Nanobody substitutions against a HutD family protein

The target is a HutD family protein from Cryobacterium: MSIAAEEDGVDADGVPPRSIRFADLPRQSLDQGRGSAREVWADLDPDLTLRWQLRVLEIKDSTGLLVGPAGTHHFVVGLAGPQVAVRNTESSRVLRRDHVMPVLSATVYFERPKLRPPGASSLIVLTFAAGTEPPEFAIRTTPPDTALAAGTQLLLTLRGTVRVDGVEAAPGTALLLDPNRSHPLQAASAQLLTVHRPGSQPEP

The starting nanobody, numbered sequentially along its chain, is: QLQLVESGGGLVQAGGSLRLSCTASGSFDHMGWFRQGPGKEREFVAYINLNIDYTYYADSVKGRFTISRDNAKNTLYLQMNSLKSEDTAVYYCAAPSPTDIFVSVWGKGTRVTVSS

Predicted structure:
């Protein structure tokens, strides 16, 4: 059996965005089988240390637990299915689909209401090193003829469908983008999640 | 303890080929090759994301080097073709640590010498 990838990796100018379908991603057990995680993308420094990692999680039980590496924080967004809250010692906060929740702990406790519709809840988690400047992780509703600024590394469609350089993105798909250029979007209306490299970007 | 062990280095004539291997003691989803030439800083060579079959190469090796993996043997390869004297270096396999993804695990290296 051969699993060699022999083609050149995606690089700058003139290459279309790389599509990553969540359905094709390997699932890893979360919380001893009570949920699952799929890695959409991991952004590495040239020395292979992680800058950030984006995953889709599924929580199947009334509770769930994410144990990140020591010294990490998270951004969390609700994606689909029954309601989920993040619990700490002081409070329980419901995840929204239109709001990014920062979690300043490597460990994240999830809980779901006892009375709930059947099925797993899915959510997006971006993990980054505490004490570093995180990527800009933002939800936006895209008006017609919008462009993604240079520095944008990843795009997910939460609602609606967009097209970037002839590549379509709908819910359940992420696009890996060339951060060295802007990307015009073709959409009537869509809700997007974007990951943009940290810091101020120069004026166009 | 997770370990990476390189092999396959040696002496080769310019224009020749060589295949390096890296055996991992555990599972990795991300792996890469680096090299350090005489009097130079360590530099990136090639990278693979095994979850989505994504590869990336330094400009200096594009078209000549190919990174690949054999899942059955848990072994990463670097096929080096059309070797040049500037490819002379100690080659290292590396991966993010599975327990601390902000730290890299490195092999001890394997030496490649390209003679004219």
């Amino acid at each position: 059996m051969s699993i060699a990838a022999e083609e050149d990796g995606v690089d700058a100018d003139g290459v279309p965005p790389r599509s990553i379908r969540f359905a094709d991603l390997p699932r890893q057990s979360l919380d001893q089988g009570r949920g699952s995680a799929r890695e959409v993308w991991a952004d590495l420094d040239p020395d292979l240390t992680l800058r950030w990692q984006l995953r889709v999680l599924e929580i199947k039980d009334s509770t769930g637990l994410l144990v990140g590496p020591a010294g990490t924080h998270h951004f969390v967004v609700g994606l689909a299915g029954p309601q989920v809250a993040v619990r700490n010692t002081e409070s329980s906060r419901v995840l929204r689909r239109d709001h990014v929740m920062p979690v300043l702990s490597a460990t994240v406790y999830f809980e779901r209401p006892k009375l709930r519709p059947p099925g797993a809840s899915s959510l997006i988690v971006l993990t980054f090193a505490a004490g570093t400047e995180p990527p800009e992780f933002a939800i936006r509703t895209t008006p017609p003829d919008t462009a993604l600024a240079a520095g944008t590394q990843l795009l997910l469609t939460l609602r609606g469908t967009v097209r970037v350089d002839g590549v379509e993105a709908a819910p359940g798909t992420a696009l890996l983008l060339d951060p060295n250029r802007s990307h015009p979007l073709q959409a009537a209306s869509a809700q997007l999640l974007t990951v943009h490299r940290p810091g101020s970007q120069p004026e166009p | 303890q997770l370990q990476l062990v390189e092999s396959g280095g040696g002496l080769v004539q310019a224009g020749g080929s060589l295949r390096l291997s890296c055996t991992a003691s555990g599972s990795f989803d991300h792996m890469g090759w680096f090299r350090q030439g005489p009097g130079k800083e360590r530099e990136f060579v090639a990278y693979i994301n095994l979850n989505i079959d994504y590869t990336y190469y330094a400009d200096s090796v594009k078209g000549r080097f190919t990174i690949s993996r054999d899942n059955a043997k848990n072994t990463l390869y670097l096929q080096m073709n059309s070797l040049k004297s500037e490819d002379t270096a100690v080659y290292y396999c590396a991966a993010p640590s599975p327990t601390d993804i902000f730290v890299s695990v490195w092999g001890k290296g394997t030496r490649v010498t390209v003679s004219s």

All structures here are computed, so every effect on binding is a prediction rather than a measurement.

The first round makes the substitution Ser104Trp in the binder, and computed binding goes down sharply. Ser104 hydrogen bonds to the backbone of target loop residues Asp47 and Leu48, whereas the variant cannot be placed reliably on the target. A bulky indole probably does not fit where a small hydroxyl approaches the main chain. The starting design remains the current lead.

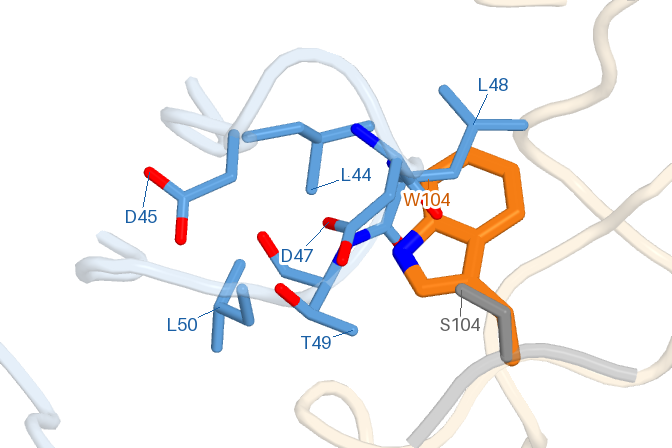
Ser104Trp is overlaid on the earlier pose, with the old side chain gray, the new one orange and target residues, including Asp47 and Leu48, blue. In every panel, a dashed line is a polar contact in that particular model; the text goes by what most predictions agree on, which may be fewer bonds.

Round two combines Asn51Thr and Val103Ile. Computed binding goes down. Binder Asn51 rests against target Pro26 and hydrogen bonds to Glu39, while binder Val103 only grazes target Thr49. The variant has no dependable pose. Threonine may be too short to reach Glu39, but either substitution could be responsible.

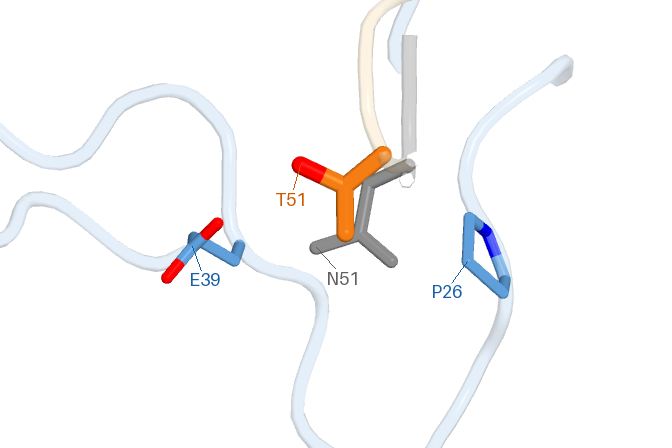
Asn51Thr is overlaid on the earlier pose near target Pro26 and Glu39.

With Tyr47Val in round three, computed binding goes down steeply. The binder's tyrosine lies against target Leu44 and Leu48, and without it the docking becomes uncertain. Valine is hydrophobic too, but probably cannot span both leucines as an aromatic ring does.

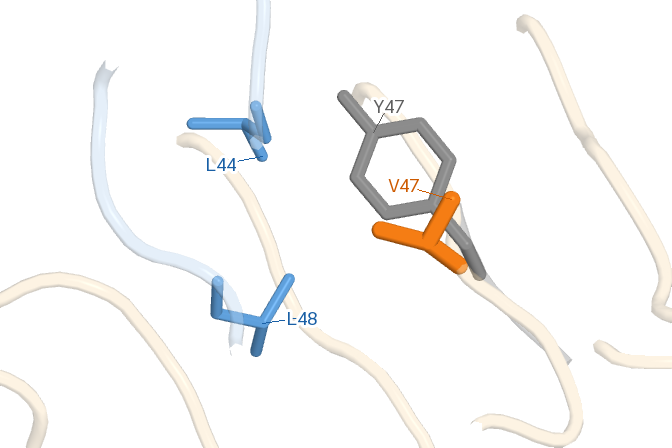
Tyr47Val is shown with target Leu44 and Leu48.

Round four pairs Asp53Tyr with Ser104Tyr, and computed binding goes far down. Binder Asp53 only brushes target Arg18, whereas Ser104 bonds to the target backbone. No clear pose emerges. A second aromatic residue at 104 may crowd the loop, although the change at 53 could also contribute.

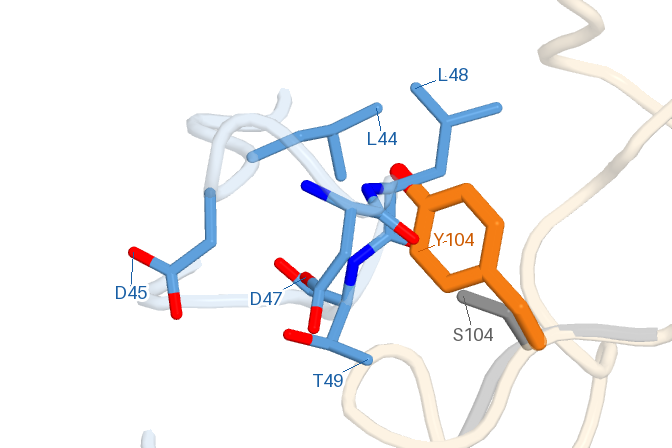
Ser104Tyr is overlaid on the earlier pose beside target Asp47, Leu48 and Thr49.

Round five tries Tyr56Gly and Ser104Ala. Computed binding goes down, and the binder's placement is unresolved. Alanine lacks the hydroxyl that serine offers the target loop. Binder Tyr56 has no lasting target contact, but glycine there could loosen the nanobody itself, so the cause remains open.

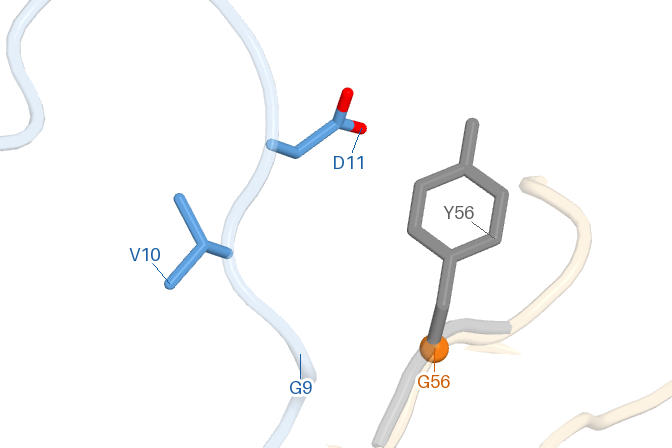
Tyr56Gly is overlaid on the earlier pose near target Gly9, Val10 and Asp11.

In round six, Ala95Leu sends computed binding sharply down. Binder Ala95 makes only glancing contact with target Leu48, and the leucine variant yields no trustworthy complex. There is probably too little room here for three more carbons.

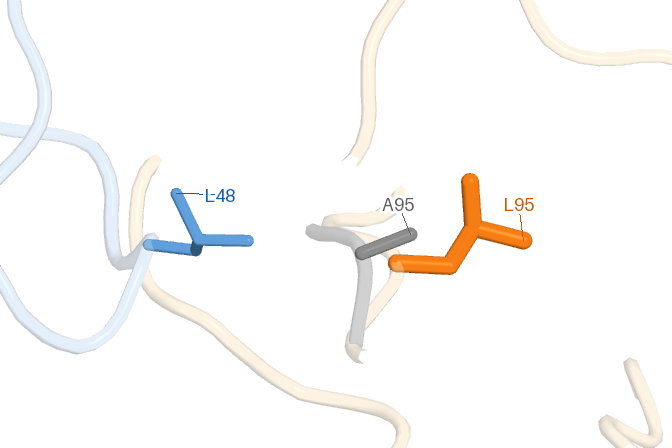
Ala95Leu is overlaid on the earlier pose beside target Leu48.

Round seven brings Tyr54Thr together with Ser104Asn, and computed binding goes down a long way. Binder Tyr54 sits against target Arg18, Trp41 and Leu176, a surface that threonine is unlikely to cover. Asparagine at 104 can donate hydrogen bonds, but with a different reach from serine. The variant's pose is uncertain, and the two effects cannot be separated.

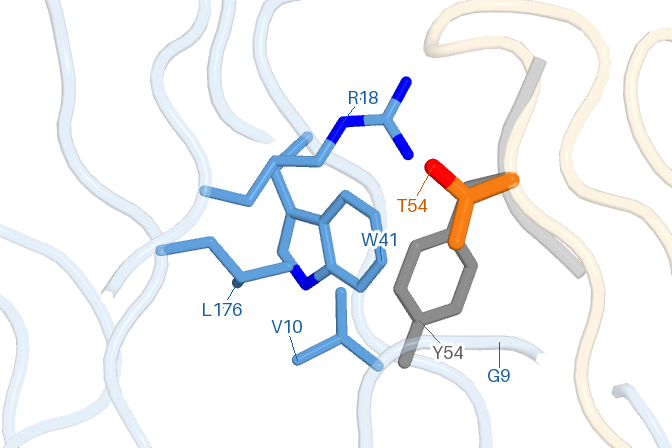
Tyr54Thr is overlaid on the earlier pose near target Arg18, Trp41 and Leu176.

Round eight tries Ile101Ala. Computed binding goes up sharply. The binder's isoleucine leans on target Leu50 and Pro69 and makes a main-chain hydrogen bond with Leu50. Alanine gives up that packing, keeps the bond and adds another with the backbone of target Ala70. Binder Thr99 also gains a backbone bond with Ala70, and binder Phe102 and Asn51 settle against target Gly71 and Glu39, respectively, although Ser104 loses its bond to target Leu48. The smaller side chain appears to let the two backbones approach each other. This variant becomes the current lead.

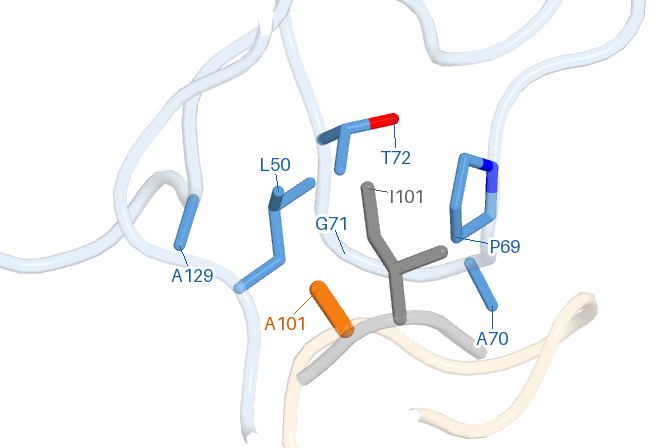
Ile101Ala is shown near target Leu50, Pro69 and Ala70, with the old binder overlaid on the new pose.

With Asn49Gly in round nine, computed binding goes down steeply. Binder Asn49 only skims target Glu39 and Trp41, yet the glycine variant has no reliable pose. These light contacts do not explain so large a loss.

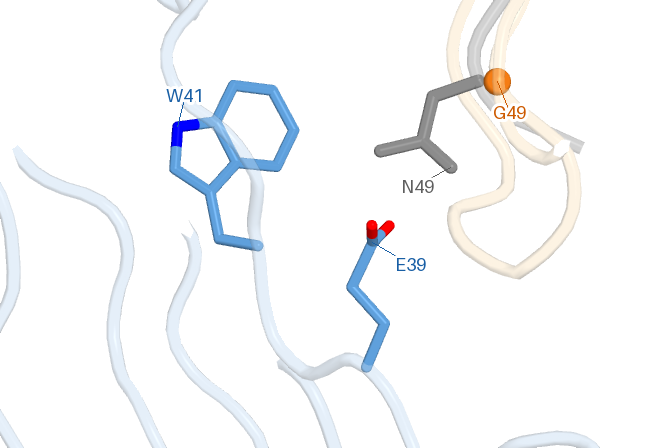
Asn49Gly is overlaid on the earlier pose beside target Glu39 and Trp41.

Round ten pairs Leu50Val with Ile52Val, and computed binding goes up. Binder position 50 has no persistent target contact before or after. Val52 keeps the backbone hydrogen bond to target Arg18 and the packing against Ile20 and Trp41, but no longer presses on Arg18, which gains a bond from the backbone of binder Asp53. Trimming residue 52 may give the arginine room, though neither substitution is tested alone. Both enter the current lead.

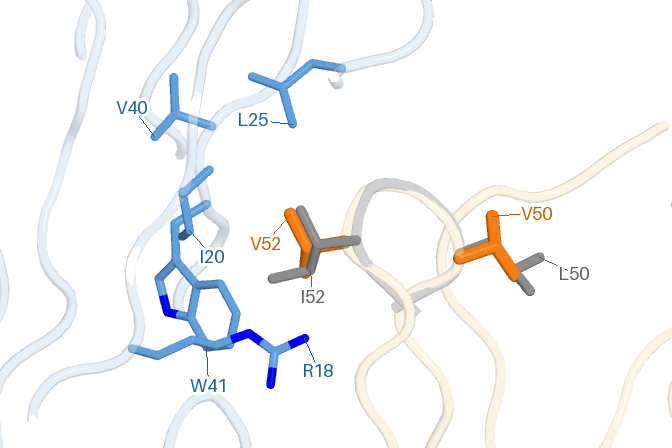
Ile52Val and Leu50Val are shown with target Arg18, Ile20 and Trp41.

In round eleven, Ser104Gly takes computed binding far down. In the current lead, the serine bonds to the backbones of both target Asp47 and Leu48, while glycine merely brushes Thr49. Binder Ala101 also loses its bond with target Ala70 and comes to rest on Leu50. Since no bulk is added, the result suggests that the serine hydroxyl matters in itself, though glycine's flexibility may contribute.

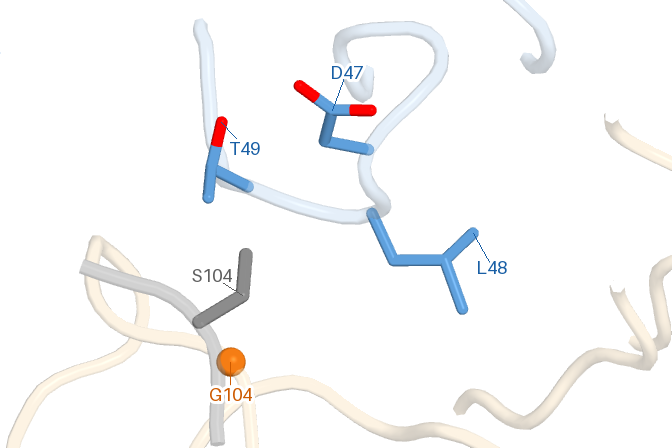
Ser104Gly is shown with target Asp47, Leu48 and Thr49.

Round twelve makes Asn51Val, and computed binding goes down. Valine keeps the contact with target Pro26 and lies against Glu39, but cannot hydrogen bond to it as asparagine does. A new contact between binder His30 and target Ala42 does not compensate. The carboxylate seems to prefer an amide partner, which also fits round two.

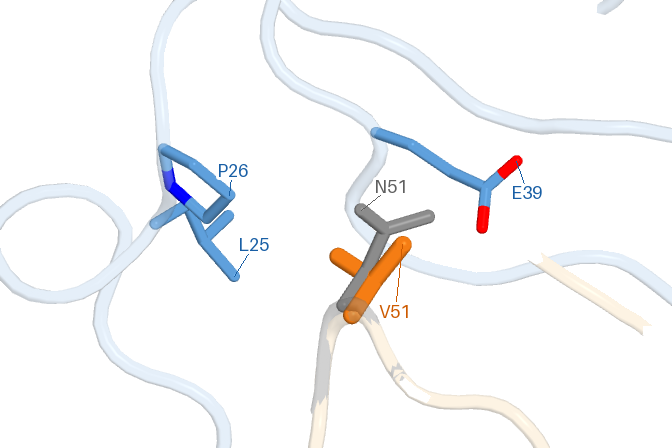
Asn51Val is shown with target Leu25, Pro26 and Glu39.

Round thirteen combines Ala101Leu and Ser104Ala. Computed binding goes down sharply. Like the original isoleucine, Leu101 lies against target Leu50 and Pro69. Both backbone bonds with target Ala70 disappear, as does the contact between binder Phe102 and target Gly71. Ala104 meanwhile loses serine's hydrogen bonds and only grazes target Asp47 and Thr49. The pattern fits a preference for a small residue at 101, although both substitutions probably carry a cost.

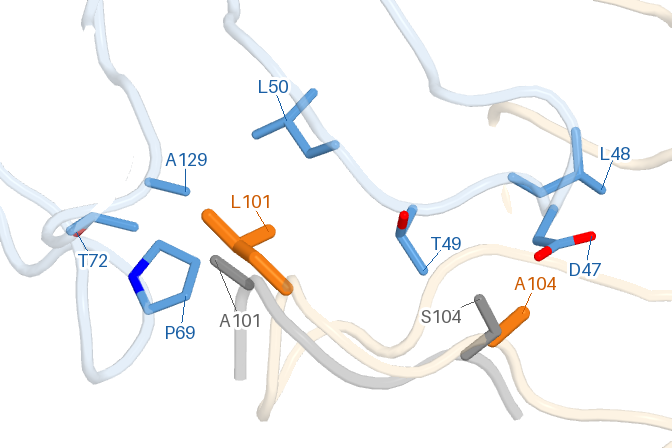
Ala101Leu and Ser104Ala are shown with target Asp47, Leu48, Leu50 and Pro69.

With His30Tyr in round fourteen, computed binding goes far down. The binder's histidine hydrogen bonds to target Glu39 and touches Leu44. The variant docks differently, with tyrosine bonding to and lying against target Gln83. The larger ring probably cannot be accommodated at the original site.

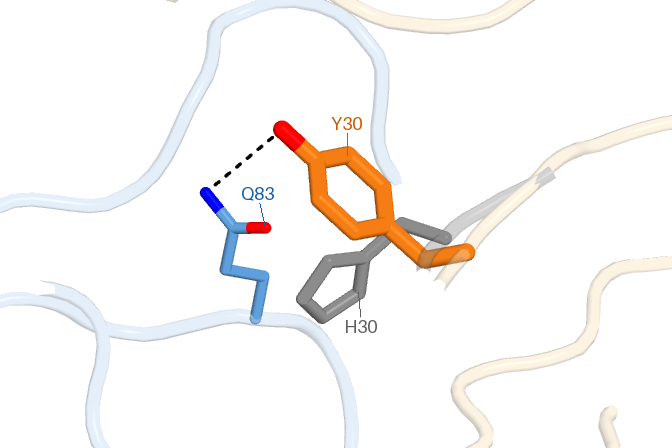
His30Tyr is shown near target Gln83, with the old binder overlaid on the new pose.

Round fifteen brings Thr99Asp together with Phe102Gly, and computed binding goes up. Asp99 keeps threonine's backbone bond with target Ala70. Phe102 lies against target Gly71 and Ala129, whereas glycine only skims Thr49 and Leu50, and binder Ala101 loses its bond with target Leu50. These lost contacts do not explain the gain, though glycine may relieve strain in the binder loop. The current lead takes both substitutions.

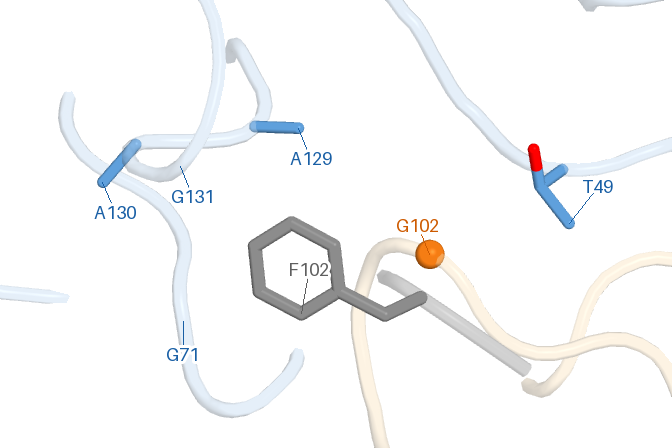
Phe102Gly is shown with target Thr49, Gly71 and Ala129.

Round sixteen makes the reversion Asp99Thr, and computed binding stays about level. Either residue bonds with target Ala70 through its main chain, which plausibly makes the side chain unimportant. This points to Phe102Gly as the source of the preceding gain. The current lead keeps Asp99.

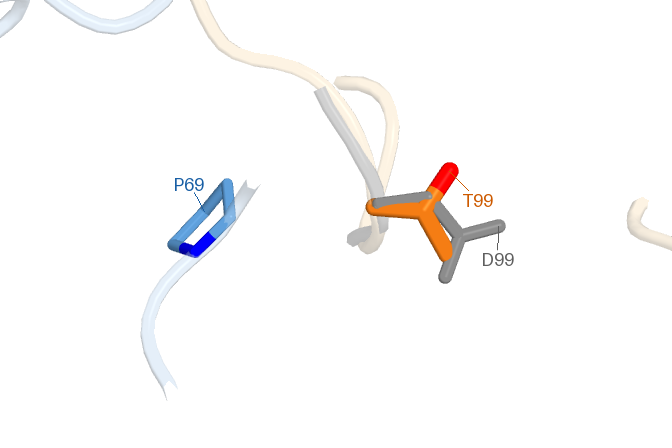
Asp99Thr is shown with target Pro69.

Round seventeen pairs His30Ser with Tyr54Phe. Computed binding goes down steeply, and no convincing pose is found. Serine is probably too short to replace binder His30 against target Glu39 and Leu44. Phenylalanine retains the ring that meets target Arg18 and Trp41 and so looks the milder change, but the pair does not establish that.

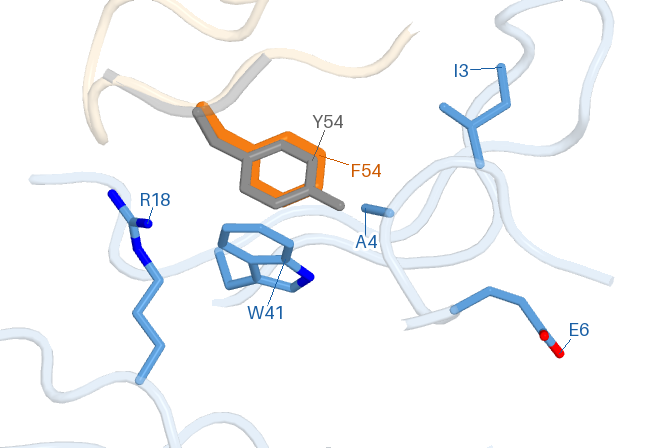
Tyr54Phe is overlaid on the earlier pose near target Arg18 and Trp41.

The best design overall comes from round fifteen and carries Leu50Val, Ile52Val, Thr99Asp, Ile101Ala and Phe102Gly. Its computed binding is far above that of the start, and its interface is predicted with confidence.

Its sequence is: QLQLVESGGGLVQAGGSLRLSCTASGSFDHMGWFRQGPGKEREFVAYINVNVDYTYYADSVKGRFTISRDNAKNTLYLQMNSLKSEDTAVYYCAAPSPDDAGVSVWGKGTRVTVSS

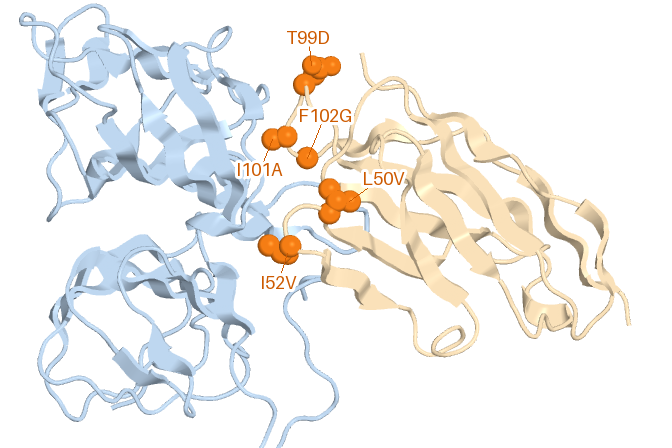
The whole final complex shows the target in pale blue and the binder in pale orange, with side chains that differ from the start as orange spheres.

Against this target, the predictions favor a binder that covers two hydrophobic patches. Binder Phe34, Tyr47 and Pro96 supply rings for the patch around target Leu44 and Leu48. On the other, a compact Val52 meets target Ile20 and Trp41, and an aromatic Tyr54 meets Trp41 and the neighboring Arg18. Closely fitted polar groups complete the site: binder His30 and Asn51 bond to target Glu39, binder Ser104 to the backbone of target Asp47, and binder Asp29, which is never varied, to target Gln28.

The predictions also favor alanine at binder position 101 and glycine at 102, in a loop whose backbone pairs with target Ala70, while position 99 accepts threonine or aspartate. They argue against added bulk at binder positions 30, 95 and 101, against shrinking Tyr47 or Asn49, against losing the amide of Asn51, and against replacing the small hydroxyl side chain of Ser104.